# Mutating a minibinder against a Veronia outer membrane protein

The target, an outer membrane protein beta-barrel domain-containing protein from Veronia: MKKFVLSAAVIATSIMAQSAFAATNASNDYNFVSGGVQFSKFNNEMPTKAKKGGEFESSKKVMGGYVRGSYNFADNFFTEARVDLSKKGDAKVTDGLVGIGYYQPINNDLSLYGLAGYSAKQFKLPNKTGGKDKLKEKGLTGEIGAKYHATDSWTIEPAIRYSKYDHSAYEVKLGNTINVYKNVSLEANVSQDQFKPKGADEKTKQTKFMLGARYNF

The starting minibinder: SRAMIIRAIAIAELGITVTENEIRKTEDELANDKDMSKKERAEAREYLRKLRIILTKHKTIRTALKIELKAYDNGEPDNKSAIKYAQKVLKLPV

A model of the two together, with the target as the first chain:
């Protein structure tokens, strides 16, 4: 009695071909450079300028710029670097990340990713003696996220990040891109992170808003 | 990513070869196996219909990937129309 069922070879090559097709379609999302302006608000005032008598001008807000780069260097693997620079008066806030990630296509519009790497935060704040104090945190970082093509031009990029500094640090992010011309998109991102600097009494929380442009190559 | 596209084309071409071989084998059985029952012949014809859909899926993927490779080599965005057509074909029931 003859049975006519799909062979293992037909099944395997069908899975491989469809997966490879999905991965090539998703790889563009992991090949880009981007940058723009950012605005940050902190939960607490920070000193921004020393005044006579040991007093400070202070603010909860800083602004500056950001740069991102991502490169799909092999198969579903990518590397990414991020740099954020902000200031107000004499206060400077710097964030950086470098990592390697892997993305998994889920369907034609959605991929999930994981990233592991190294990140650092630095605050340079004016002190009472006319100089600056540095507060620096660095460590291993992990992030998971998604890239979802909600429309032909709009992509949503949610993510959560954990960093192992002196204390645990967390970030949630919602990214958005709007493709406006060929490989060029506008970016609008919002994120909130929290961390406890060494020797601090309470956690620092930062809400960032980013506006910029992305070029996918 | 050029390498990624080239590998995906090679995988699609392997799928074409594997599927065509299975079609040829099944066609030869229908033509030459005198001991197949009427029920077995009907089952073989249904199997051929399924295999031809799968072959169309592989050929459509290969075409979309070749268009993608050309766009890559020209520094152009992906052809969304070709990709969407291929994605629609992949939804065909087997």
């Amino acid at each position: 009695m003859k049975k006519f069922v799909l062979s293992a070879a037909v099944i395997a090559t069908s899975i491989m071909a469809q997966s490879a097709f999905a991965a090539t379609n998703a790889s563009n999302d992991y090949n880009f450079v981007s940058g723009g302006v950012q605005f940050s608000k902190f939960n607490n005032e920070m000193p921004t300028k020393a005044k006579k008598g040991g007093e400070f001008e202070s603010s909860k807000k800083v602004m500056g710029g950001y740069v991102r780069g991502s490169y799909n260097f092999a198969d579903n693997f990518f590397t990414e670097a991020r740099v954020d620079l902000s200031k107000k008066g004499d206060a400077k806030v710097t964030d950086g990340l470098v990592g390697i990630g892997y993305y998994q296509p889920i369907n034609n519009d959605l991929s999930l990713y994981g990233l592991a790497g190294y990140s650092a935060k630095q605050f340079k704040l004016p002190n009472k003696t006319g100089g600056k104090d540095k507060l620096k945190e660095k460590g291993l970082t992990g992030e998971i996220g998604a890239k979802y093509h909600a429309t032909d031009s709009w992509t949503i990029e949610p993510a959560i990040r954990y960093s192992k500094y002196d204390h645990s640090a967390y970030e949630v992010k919602l990214g958005n891109t709007i493709n406006v011309y060929k490989n060029v998109s506008l970016e609008a991102n919002v994120s909130q992170d929290q961390f406890k600097p060494k020797g601090a009494d309470e956690k620092t929380k930062q809400t960032k808003f980013m506006l910029g442009a992305r070029y996918n190559f | 990513s050029r390498a990624m596209i080239i590998r995906a084309i090679a995988i699609a071409e392997l799928g074409i070869t594997v599927t065509e071989n299975e079609i040829r084998k099944t066609e030869d059985e229908l033509a030459n196996d005198k001991d197949m029952s009427k029920k077995e012949r009907a089952e073989a014809r249904e199997y051929l219909r399924k295999l031809r859909i799968i072959l169309t899926k592989h050929k459509t993927i290969r075409t979309a990937l070749k268009i993608e490779l050309k766009a890559y080599d020209n520094g152009e965005p992906d052809n969304k129309s070709a990709i969407k057509y291929a994605q629609k074909v992949l939804k065909l029931p087997v």

The binder's first two helices lie along the target's N-terminal stretch, from Lys2 through a helix bearing Val10, Ala17 and Phe21. Its third helix reaches the target's loop residues Asn108 and Asp152.

All structures and binding outcomes here are computed, and none has been measured. Each mutant is made from, and compared with, the best design so far, called the template. Mutations are always in the binder, and the residues they contact are the target's.

## Mutant 1: Val18 to Ser, Glu40 to Arg, Glu43 to Arg, Ile54 to Tyr

Val18 and Ile54 flank target Val10, Glu40 hydrogen-bonds to the Lys2 backbone, and Glu43 grazes Lys2 and Phe4. Does the binder bind better with these mutations?

Prediction: No, far worse. No reliable pose emerges, so the cause is uncertain. Disturbed hydrophobic packing and added positive charge near target Lys2 are both plausible.

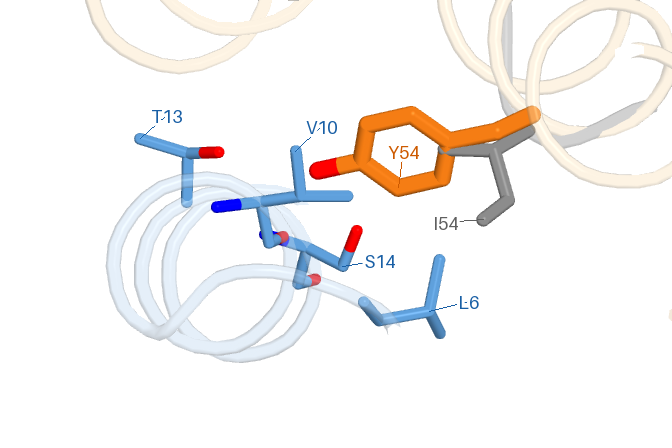
Ile54 to Tyr, overlaid on the template's pose, with the old side chain gray, the new orange, and target Leu6 and Val10 blue. The close-ups each come from a single predicted structure, whose polar contacts are dashed; the description keeps to bonds found in a majority of the models.

## Mutant 2: Met4 to Arg, Glu68 to Gln, Glu76 to Thr, Gln87 to Asn

Met4 rests on target Ala23, Thr24 and Asp75, and Glu76 brushes Asn183. Glu68 hydrogen-bonds to Thr24, and Gln87 to Asn108. How is binding affected?

Prediction: Hardly at all. Arg4 gains hydrogen bonds, including to Asn76 and Tyr103, but the shorter Asn87 loses its bond, and binder Lys84 loses its salt bridge to Asp152. Gains and losses may cancel.

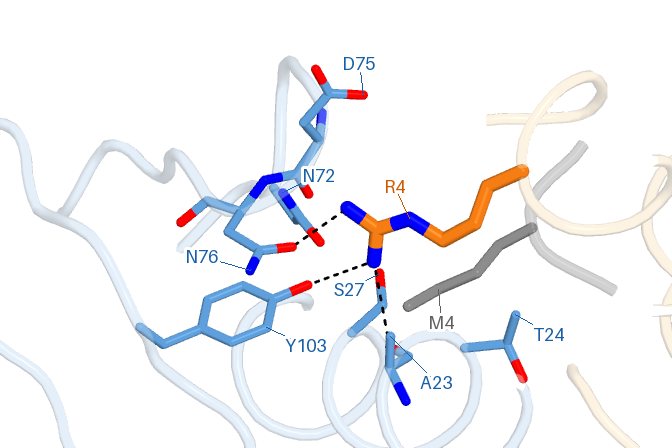
Met4 to Arg, with target Ala23, Asp75, Asn76 and Tyr103.

## Mutant 3: Gly15 to Ala, Lys84 to Arg, Gln87 to Arg, Lys91 to Arg

Gly15 barely meets target Thr13, Lys84 pairs with Asp152, Gln87 bonds to Asn108, and Lys91 has no steady partner. Is this mutant better, worse or tied?

Prediction: Better, and it becomes the template. Ala15 packs against Thr13. Arg84 bonds to Asn179 and the Lys182 backbone, Arg87 to the Asn108 backbone, and Arg91 to the His149 backbone while forming a salt bridge with Asp109. Arginine's long reach and multiple hydrogen-bond donors probably suit these polar loops, though no mutation is tested alone.

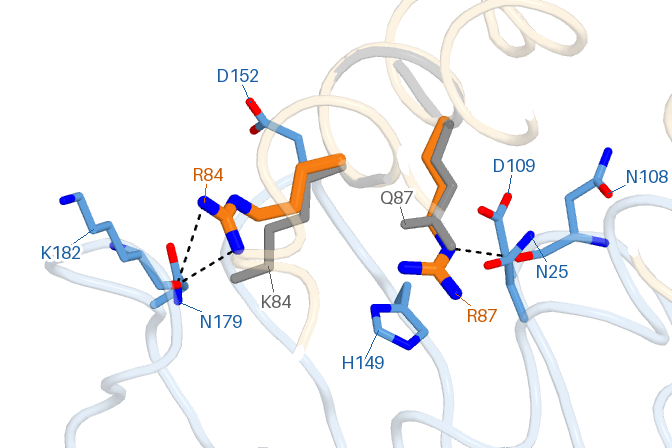
Gln87 to Arg and Lys84 to Arg, with target Asn108, His149, Asp152 and Asn179.

## Mutant 4: Ala15 to Gln, Ile61 to Asn, Lys80 to Tyr, Arg91 to Lys

Ala15 touches target Thr13, Ile61 covers Gln18 and Phe21, Lys80 bonds to Asn28, and Arg91 engages Asp109, His149 and Thr151. How does the mutant compare with the template?

Prediction: It binds far worse, despite new contacts from Gln15 to Ser14 and Tyr80 to Lys182. Asn61 puts a polar group against Phe21 and loses Gln18, while Lys91 keeps only Asp109. Either could be costly.

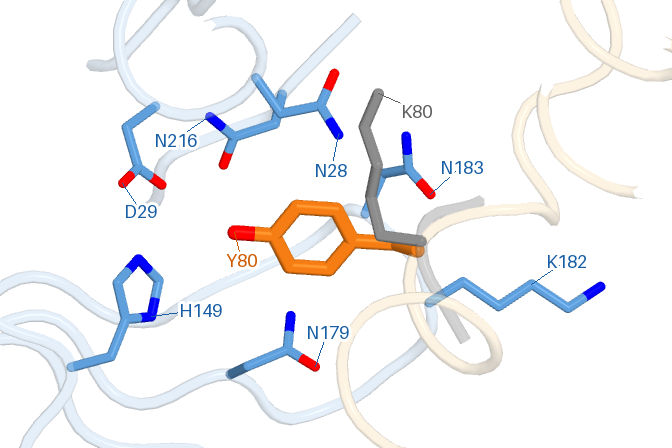
Lys80 to Tyr, with target Asn28, Asn179, Lys182 and Asn183.

## Mutant 5: His58 to Asp, Lys80 to Leu, Arg87 to Gln, Leu90 to Ile

His58 bonds to target Ser14, Lys80 to Asn28, and Arg87 to the Asn108 backbone. Leu90 lies against Gln18, Phe21 and Asn108. Would these mutations strengthen the grip?

Prediction: No, binding stays roughly where it was. Asp58 and Gln87 preserve the hydrogen bonds, and Leu80 packs on Asn28, Asn183 and Asn216. That may offset the packing Gln87 loses at His149 and Ile90 at Asn108.

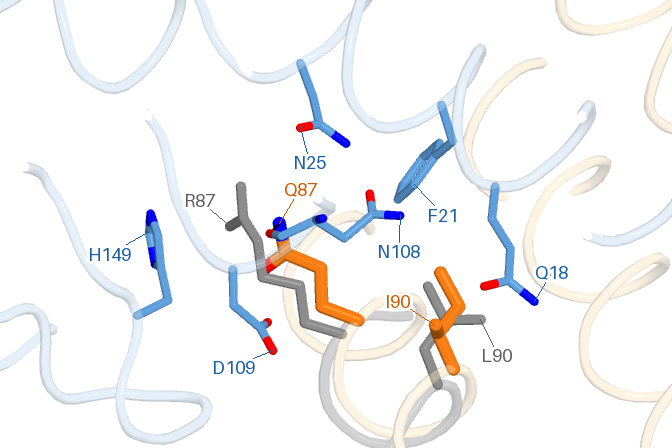
Arg87 to Gln and Leu90 to Ile, with target Gln18, Phe21, Asn108 and His149.

## Mutant 6: Ala15 to Gly, His58 to Asn, Glu68 to Asn

Ala15 sits against target Thr13, His58 bonds to Ser14, and Glu68 skims Thr24 and Asn25. Does this mutant bind better?

Prediction: No, about the same. All three new residues make only glancing contact, suggesting that the old contacts contribute little.

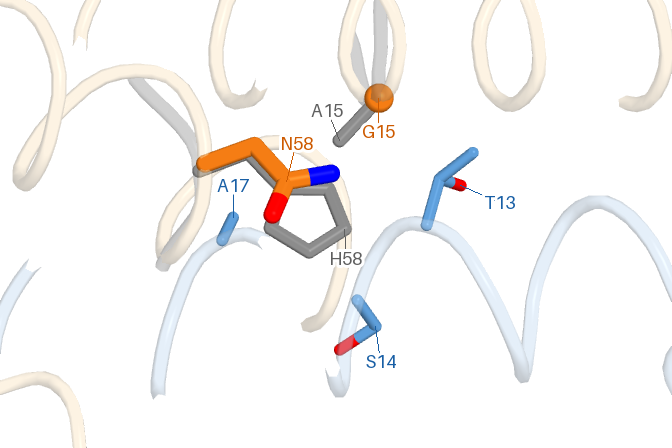
His58 to Asn and Ala15 to Gly, with target Thr13, Ser14 and Ala17.

## Mutant 7: Ile5 to Val, Ala44 to Leu, Ile54 to Leu, Asn79 to Asp

Ile5 grazes target Thr24. Ala44 packs on Phe4, Ile54 on Leu6 and Val10, and Asn79 on Lys182. What happens to binding?

Prediction: It suffers. Val5 meets Thr24, but the other three positions lose their packing, and binder Thr26 and Met36 also let go of Phe4. The larger Leu44 may crowd the space that Phe4 occupies.

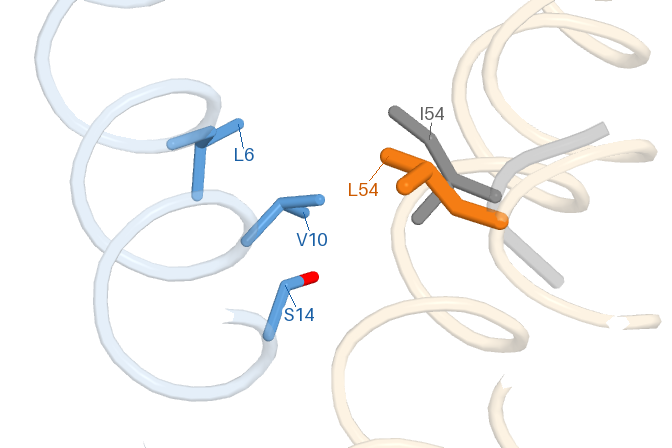
Ile54 to Leu, with target Leu6, Val10 and Ser14.

## Mutant 8: Glu43 to Asp, Lys80 to Arg, Lys88 to Ile, Arg91 to Phe

Glu43 lightly touches target Phe4, as Lys88 does Asp152. Lys80 bonds to Asn28, and Arg91 holds Asp109 and His149. Better, worse or a tie?

Prediction: Worse. Asp43 packs on Phe4 and Arg80 takes over the Asp109 salt bridge, but Ile88 and Phe91 find no lasting partners. Hydrophobic side chains seem poorly matched to these acidic loops.

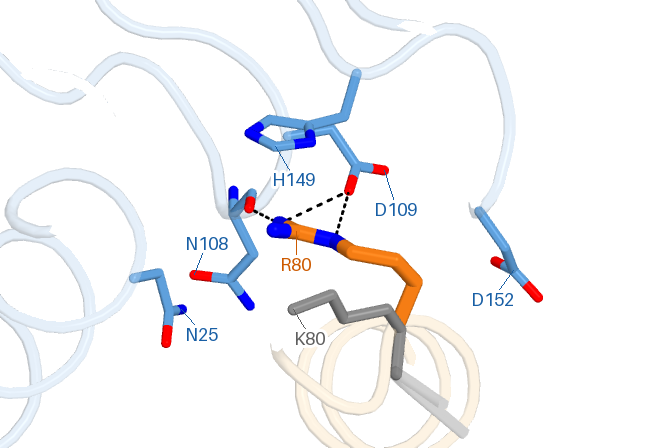
Lys80 to Arg, with target Asn108, Asp109, His149 and Asp152.

## Mutant 9: Ala15 to Thr, Thr26 to Ile, Arg87 to Tyr

Ala15 contacts target Thr13, Thr26 contacts Phe4, and Arg87 spans Asn108 and His149. How does the mutant measure up to the template?

Prediction: It binds worse. Thr15 adds a bond to the Thr13 backbone, Ile26 stays on Phe4, and Tyr87 keeps the Asn108 bond while trading His149 for Phe21 and Asn25. These contacts do not readily explain the decline.

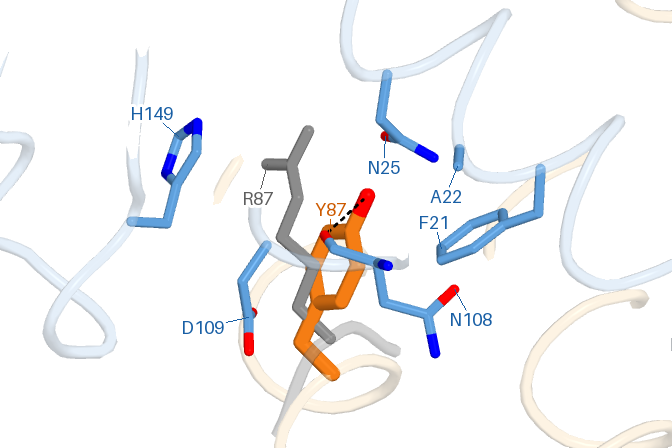
Arg87 to Tyr, with target Phe21, Asn25, Asn108 and His149.

## Mutant 10: Glu29 to Phe, Ala44 to Met, Leu65 to Phe

Glu29 brushes target Lys2 and Phe4, Ala44 packs on Phe4, and Leu65 on Phe21 and Thr24. Would these mutations tighten the grip?

Prediction: No, they weaken it. Phe29 finds no partner. Met44 and Phe65 keep the old contacts, but binder Ala8 loses Ala20 and binder Thr26 loses Phe4. The added bulk may push the surfaces apart.

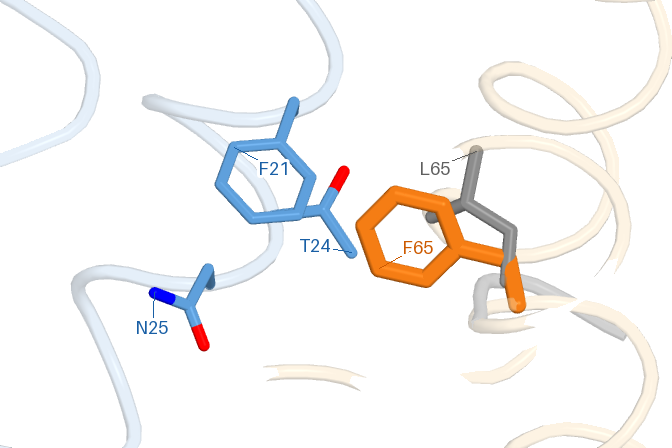
Leu65 to Phe, with target Phe21, Thr24 and Asn25.

## Mutant 11: Lys80 to Gly, Arg84 to Lys, Arg87 to Ala, Arg91 to Leu

Lys80 bonds to target Asn28, Arg84 to Asn179 and Lys182, Arg87 to Asn108, and Arg91 to Asp109 and His149. Does the binder bind better with these replacements?

Prediction: No, far worse. Gly80 and Leu91 lose contact, Ala87 merely rests on Asn108, and Lys84 holds only Asp152. Dismantling the third helix's polar network is the likely cause.

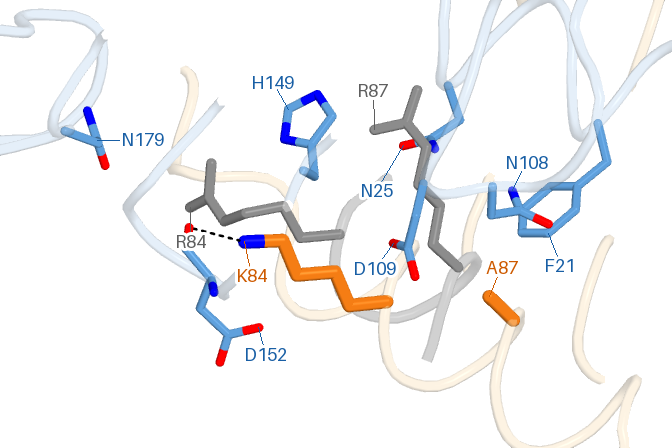
Arg84 to Lys and Arg87 to Ala, with target Asn108, His149, Asp152 and Asn179.

## Mutant 12: Glu68 to Gln, Ala82 to Val, Ile83 to Val, Arg91 to Gln

Glu68 skims target Thr24 and Asn25, Ala82 has no steady partner, Ile83 packs on Asn25, and Arg91 pairs with Asp109. How is binding affected?

Prediction: Very negatively, and no dependable pose remains to inspect. Gln91 cannot form a salt bridge, and adjacent valines may destabilize the third helix.

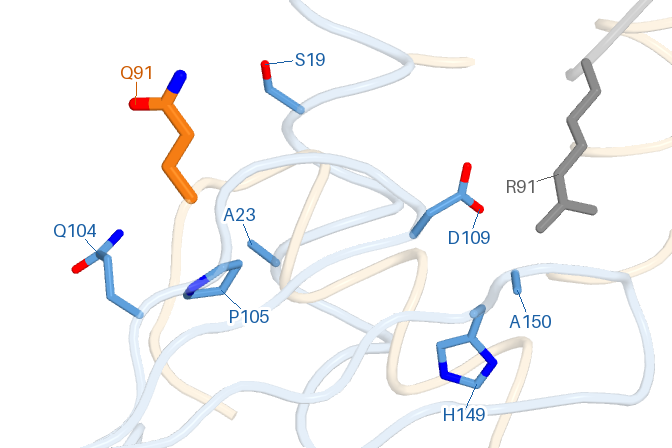
Arg91 to Gln, overlaid on the template's pose, with target Asp109 and His149.

## Mutant 13: Glu29 to Gln, Ile61 to Leu, Lys80 to Leu

Glu29 grazes target Lys2 and Phe4, Ile61 covers Gln18 and Phe21, and Lys80 bonds to Asn28. Is the result better, worse or tied?

Prediction: Better, and this is the new template. Gln29 stays peripheral, Leu61 extends its packing to Ala17, and Leu80 fits against Asn28, Asn183 and Asn216. A closer fit probably helps, although Leu80 also appears in the tied mutant 5.

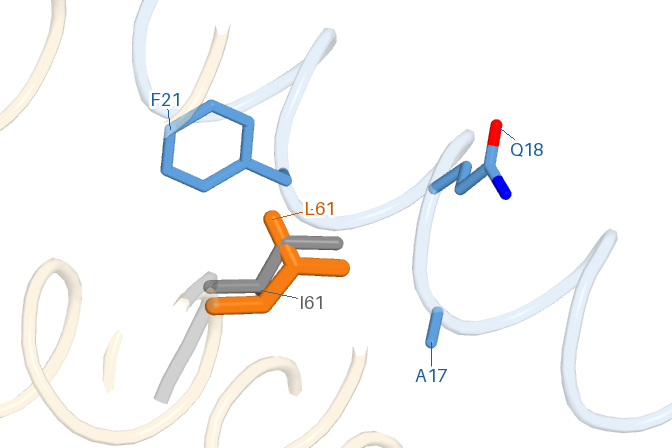
Ile61 to Leu, with target Ala17, Gln18 and Phe21.

## Mutant 14: Ala12 to Leu, Arg87 to Tyr, Leu90 to Phe

Ala12 barely reaches target Ala17, Arg87 spans Asn108 and His149, and Leu90 lies on Gln18 and Asn108. How does this mutant compare with the template?

Prediction: It binds far worse. Leu12 packs on Ala17, but binder Leu61 loses Ala17 and Gln18. Tyr87 lacks the Asn108 hydrogen bond, and Phe90 makes no steady contact. The larger side chains may unseat the target helix.

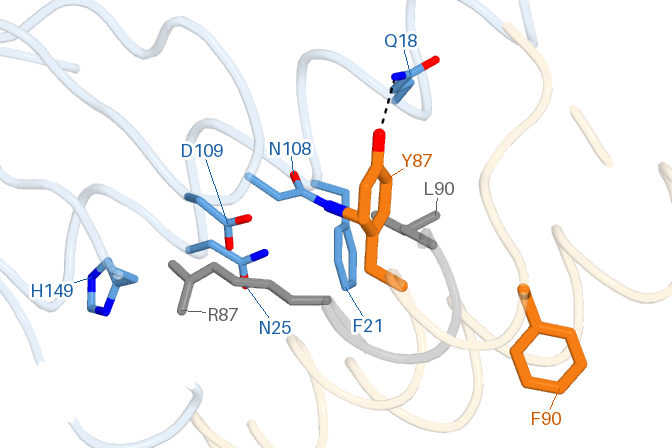
Arg87 to Tyr and Leu90 to Phe, with target Gln18, Phe21 and Asn108.

## Mutant 15: Leu14 to Asn, Asp78 to Pro, Ser81 to Asp, Lys88 to Arg

Leu14 packs on target Thr13, Asp78 bonds to Asn28 and Asn183, Ser81 brushes Lys182, and Lys88 rests on Asp152. Would these mutations strengthen the grip?

Prediction: Yes, and the mutant becomes the template. Arg88 forms a salt bridge with Asp152. Pro78 keeps the backbone bond to Asn183, packs on Asn28 and Phe217, and may stiffen its loop. Asn14 and Asp81 hardly touch the target, so they seem less likely contributors.

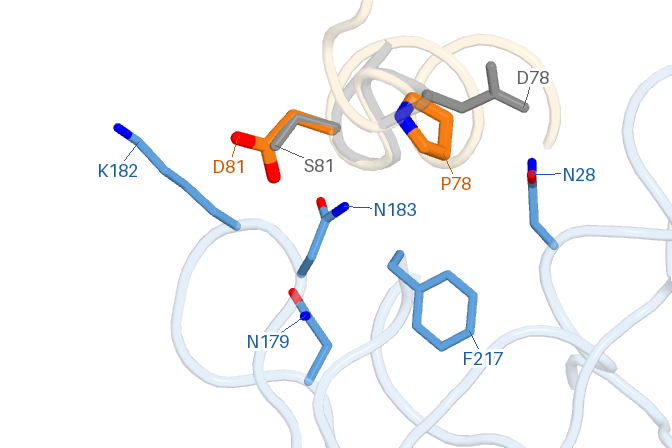
Asp78 to Pro and Ser81 to Asp, with target Asn28, Lys182, Asn183 and Phe217.

## Mutant 16: Tyr47 to His, Glu68 to Ile, Leu90 to Arg

Tyr47 covers target Phe4, Val5 and Leu6 and bonds to the Val5 backbone. Glu68 skims Asn25, and Leu90 contacts Gln18 and Asn108. Does this mutant bind better?

Prediction: No, worse. Arg90 adds a salt bridge to Asp109 and Ile68 stays marginal, but the shorter His47 loses the backbone bond, and binder Pro78 loses Phe217. Those losses may outweigh the gain.

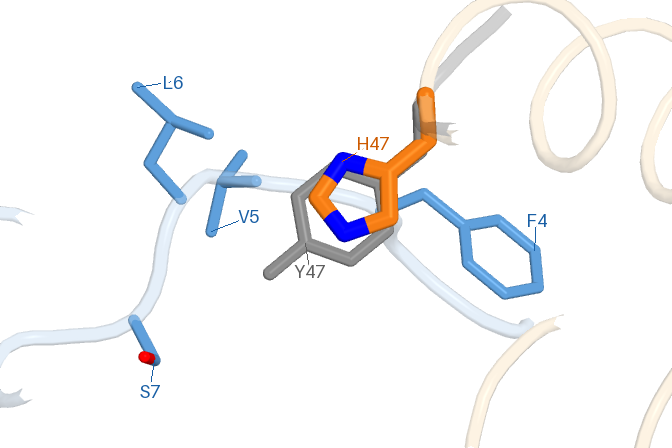
Tyr47 to His, with target Phe4, Val5 and Leu6.

## Mutant 17: Glu22 to Gln, Glu68 to Leu, Asp81 to Ser

Glu22 packs on target Val10, Glu68 grazes Thr24 and Asn25, and Asp81 grazes Lys182. What happens to binding?

Prediction: Very little. The replacements make the same contacts, suggesting that these negative charges are dispensable.

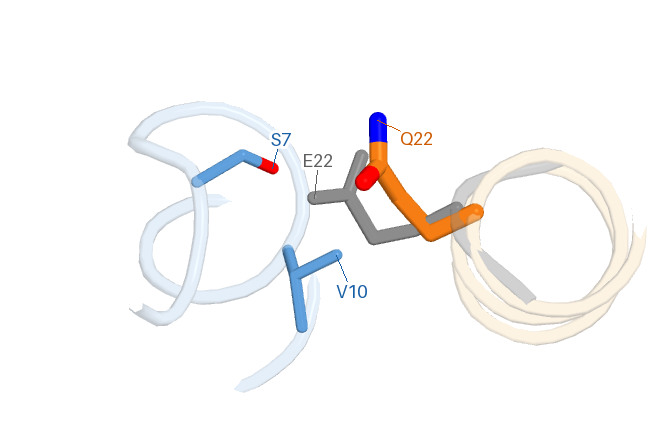
Glu22 to Gln, with target Ser7 and Val10.

## What the target wants

The best design is mutant 15, which also carries the mutations of mutants 3 and 13 and is predicted to bind far better than the starting binder.

Its sequence: SRAMIIRAIAIAENAITVTENEIRKTEDQLANDKDMSKKERAEAREYLRKLRIILTKHKTLRTALKIELKAYDNGEPPNLDAIRYARRVLRLPV

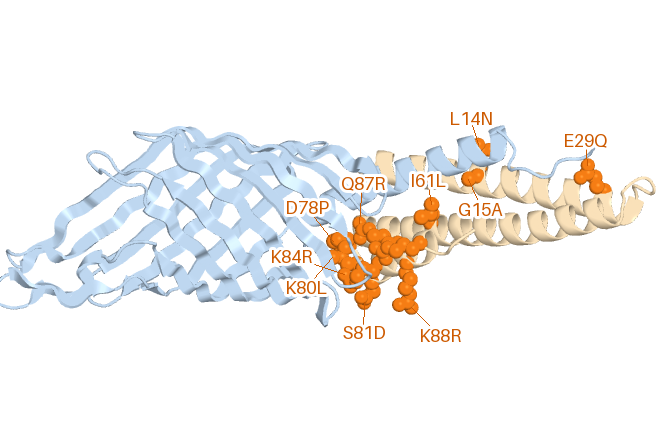
The final complex, target pale blue and binder pale orange, with side chains that differ from the start as orange spheres.

Along the target's N-terminal stretch, the predictions favor closely fitting side chains: small Ala44 against Phe4, Tyr47 bonding to the Val5 backbone, Val18 and Ile54 against Val10 and Leu6, and Leu61 and Leu65 around Phe21.

At the target's polar loops, they favor arginines at binder positions 84, 87, 88 and 91, which reach Asp109, Asp152 and nearby backbone groups, though Gln87 also appears in a tie. Binder Pro78 and Leu80 supply packing near target Asn28, while positions 22, 58, 68 and 81 look tolerant.

The predictions disfavor replacing binder Arg91 or Ile54, enlarging Ala44, making position 61 polar, and placing aromatic rings at 65, 87 or 90. Every mutant combines several mutations, so each preference remains an inference.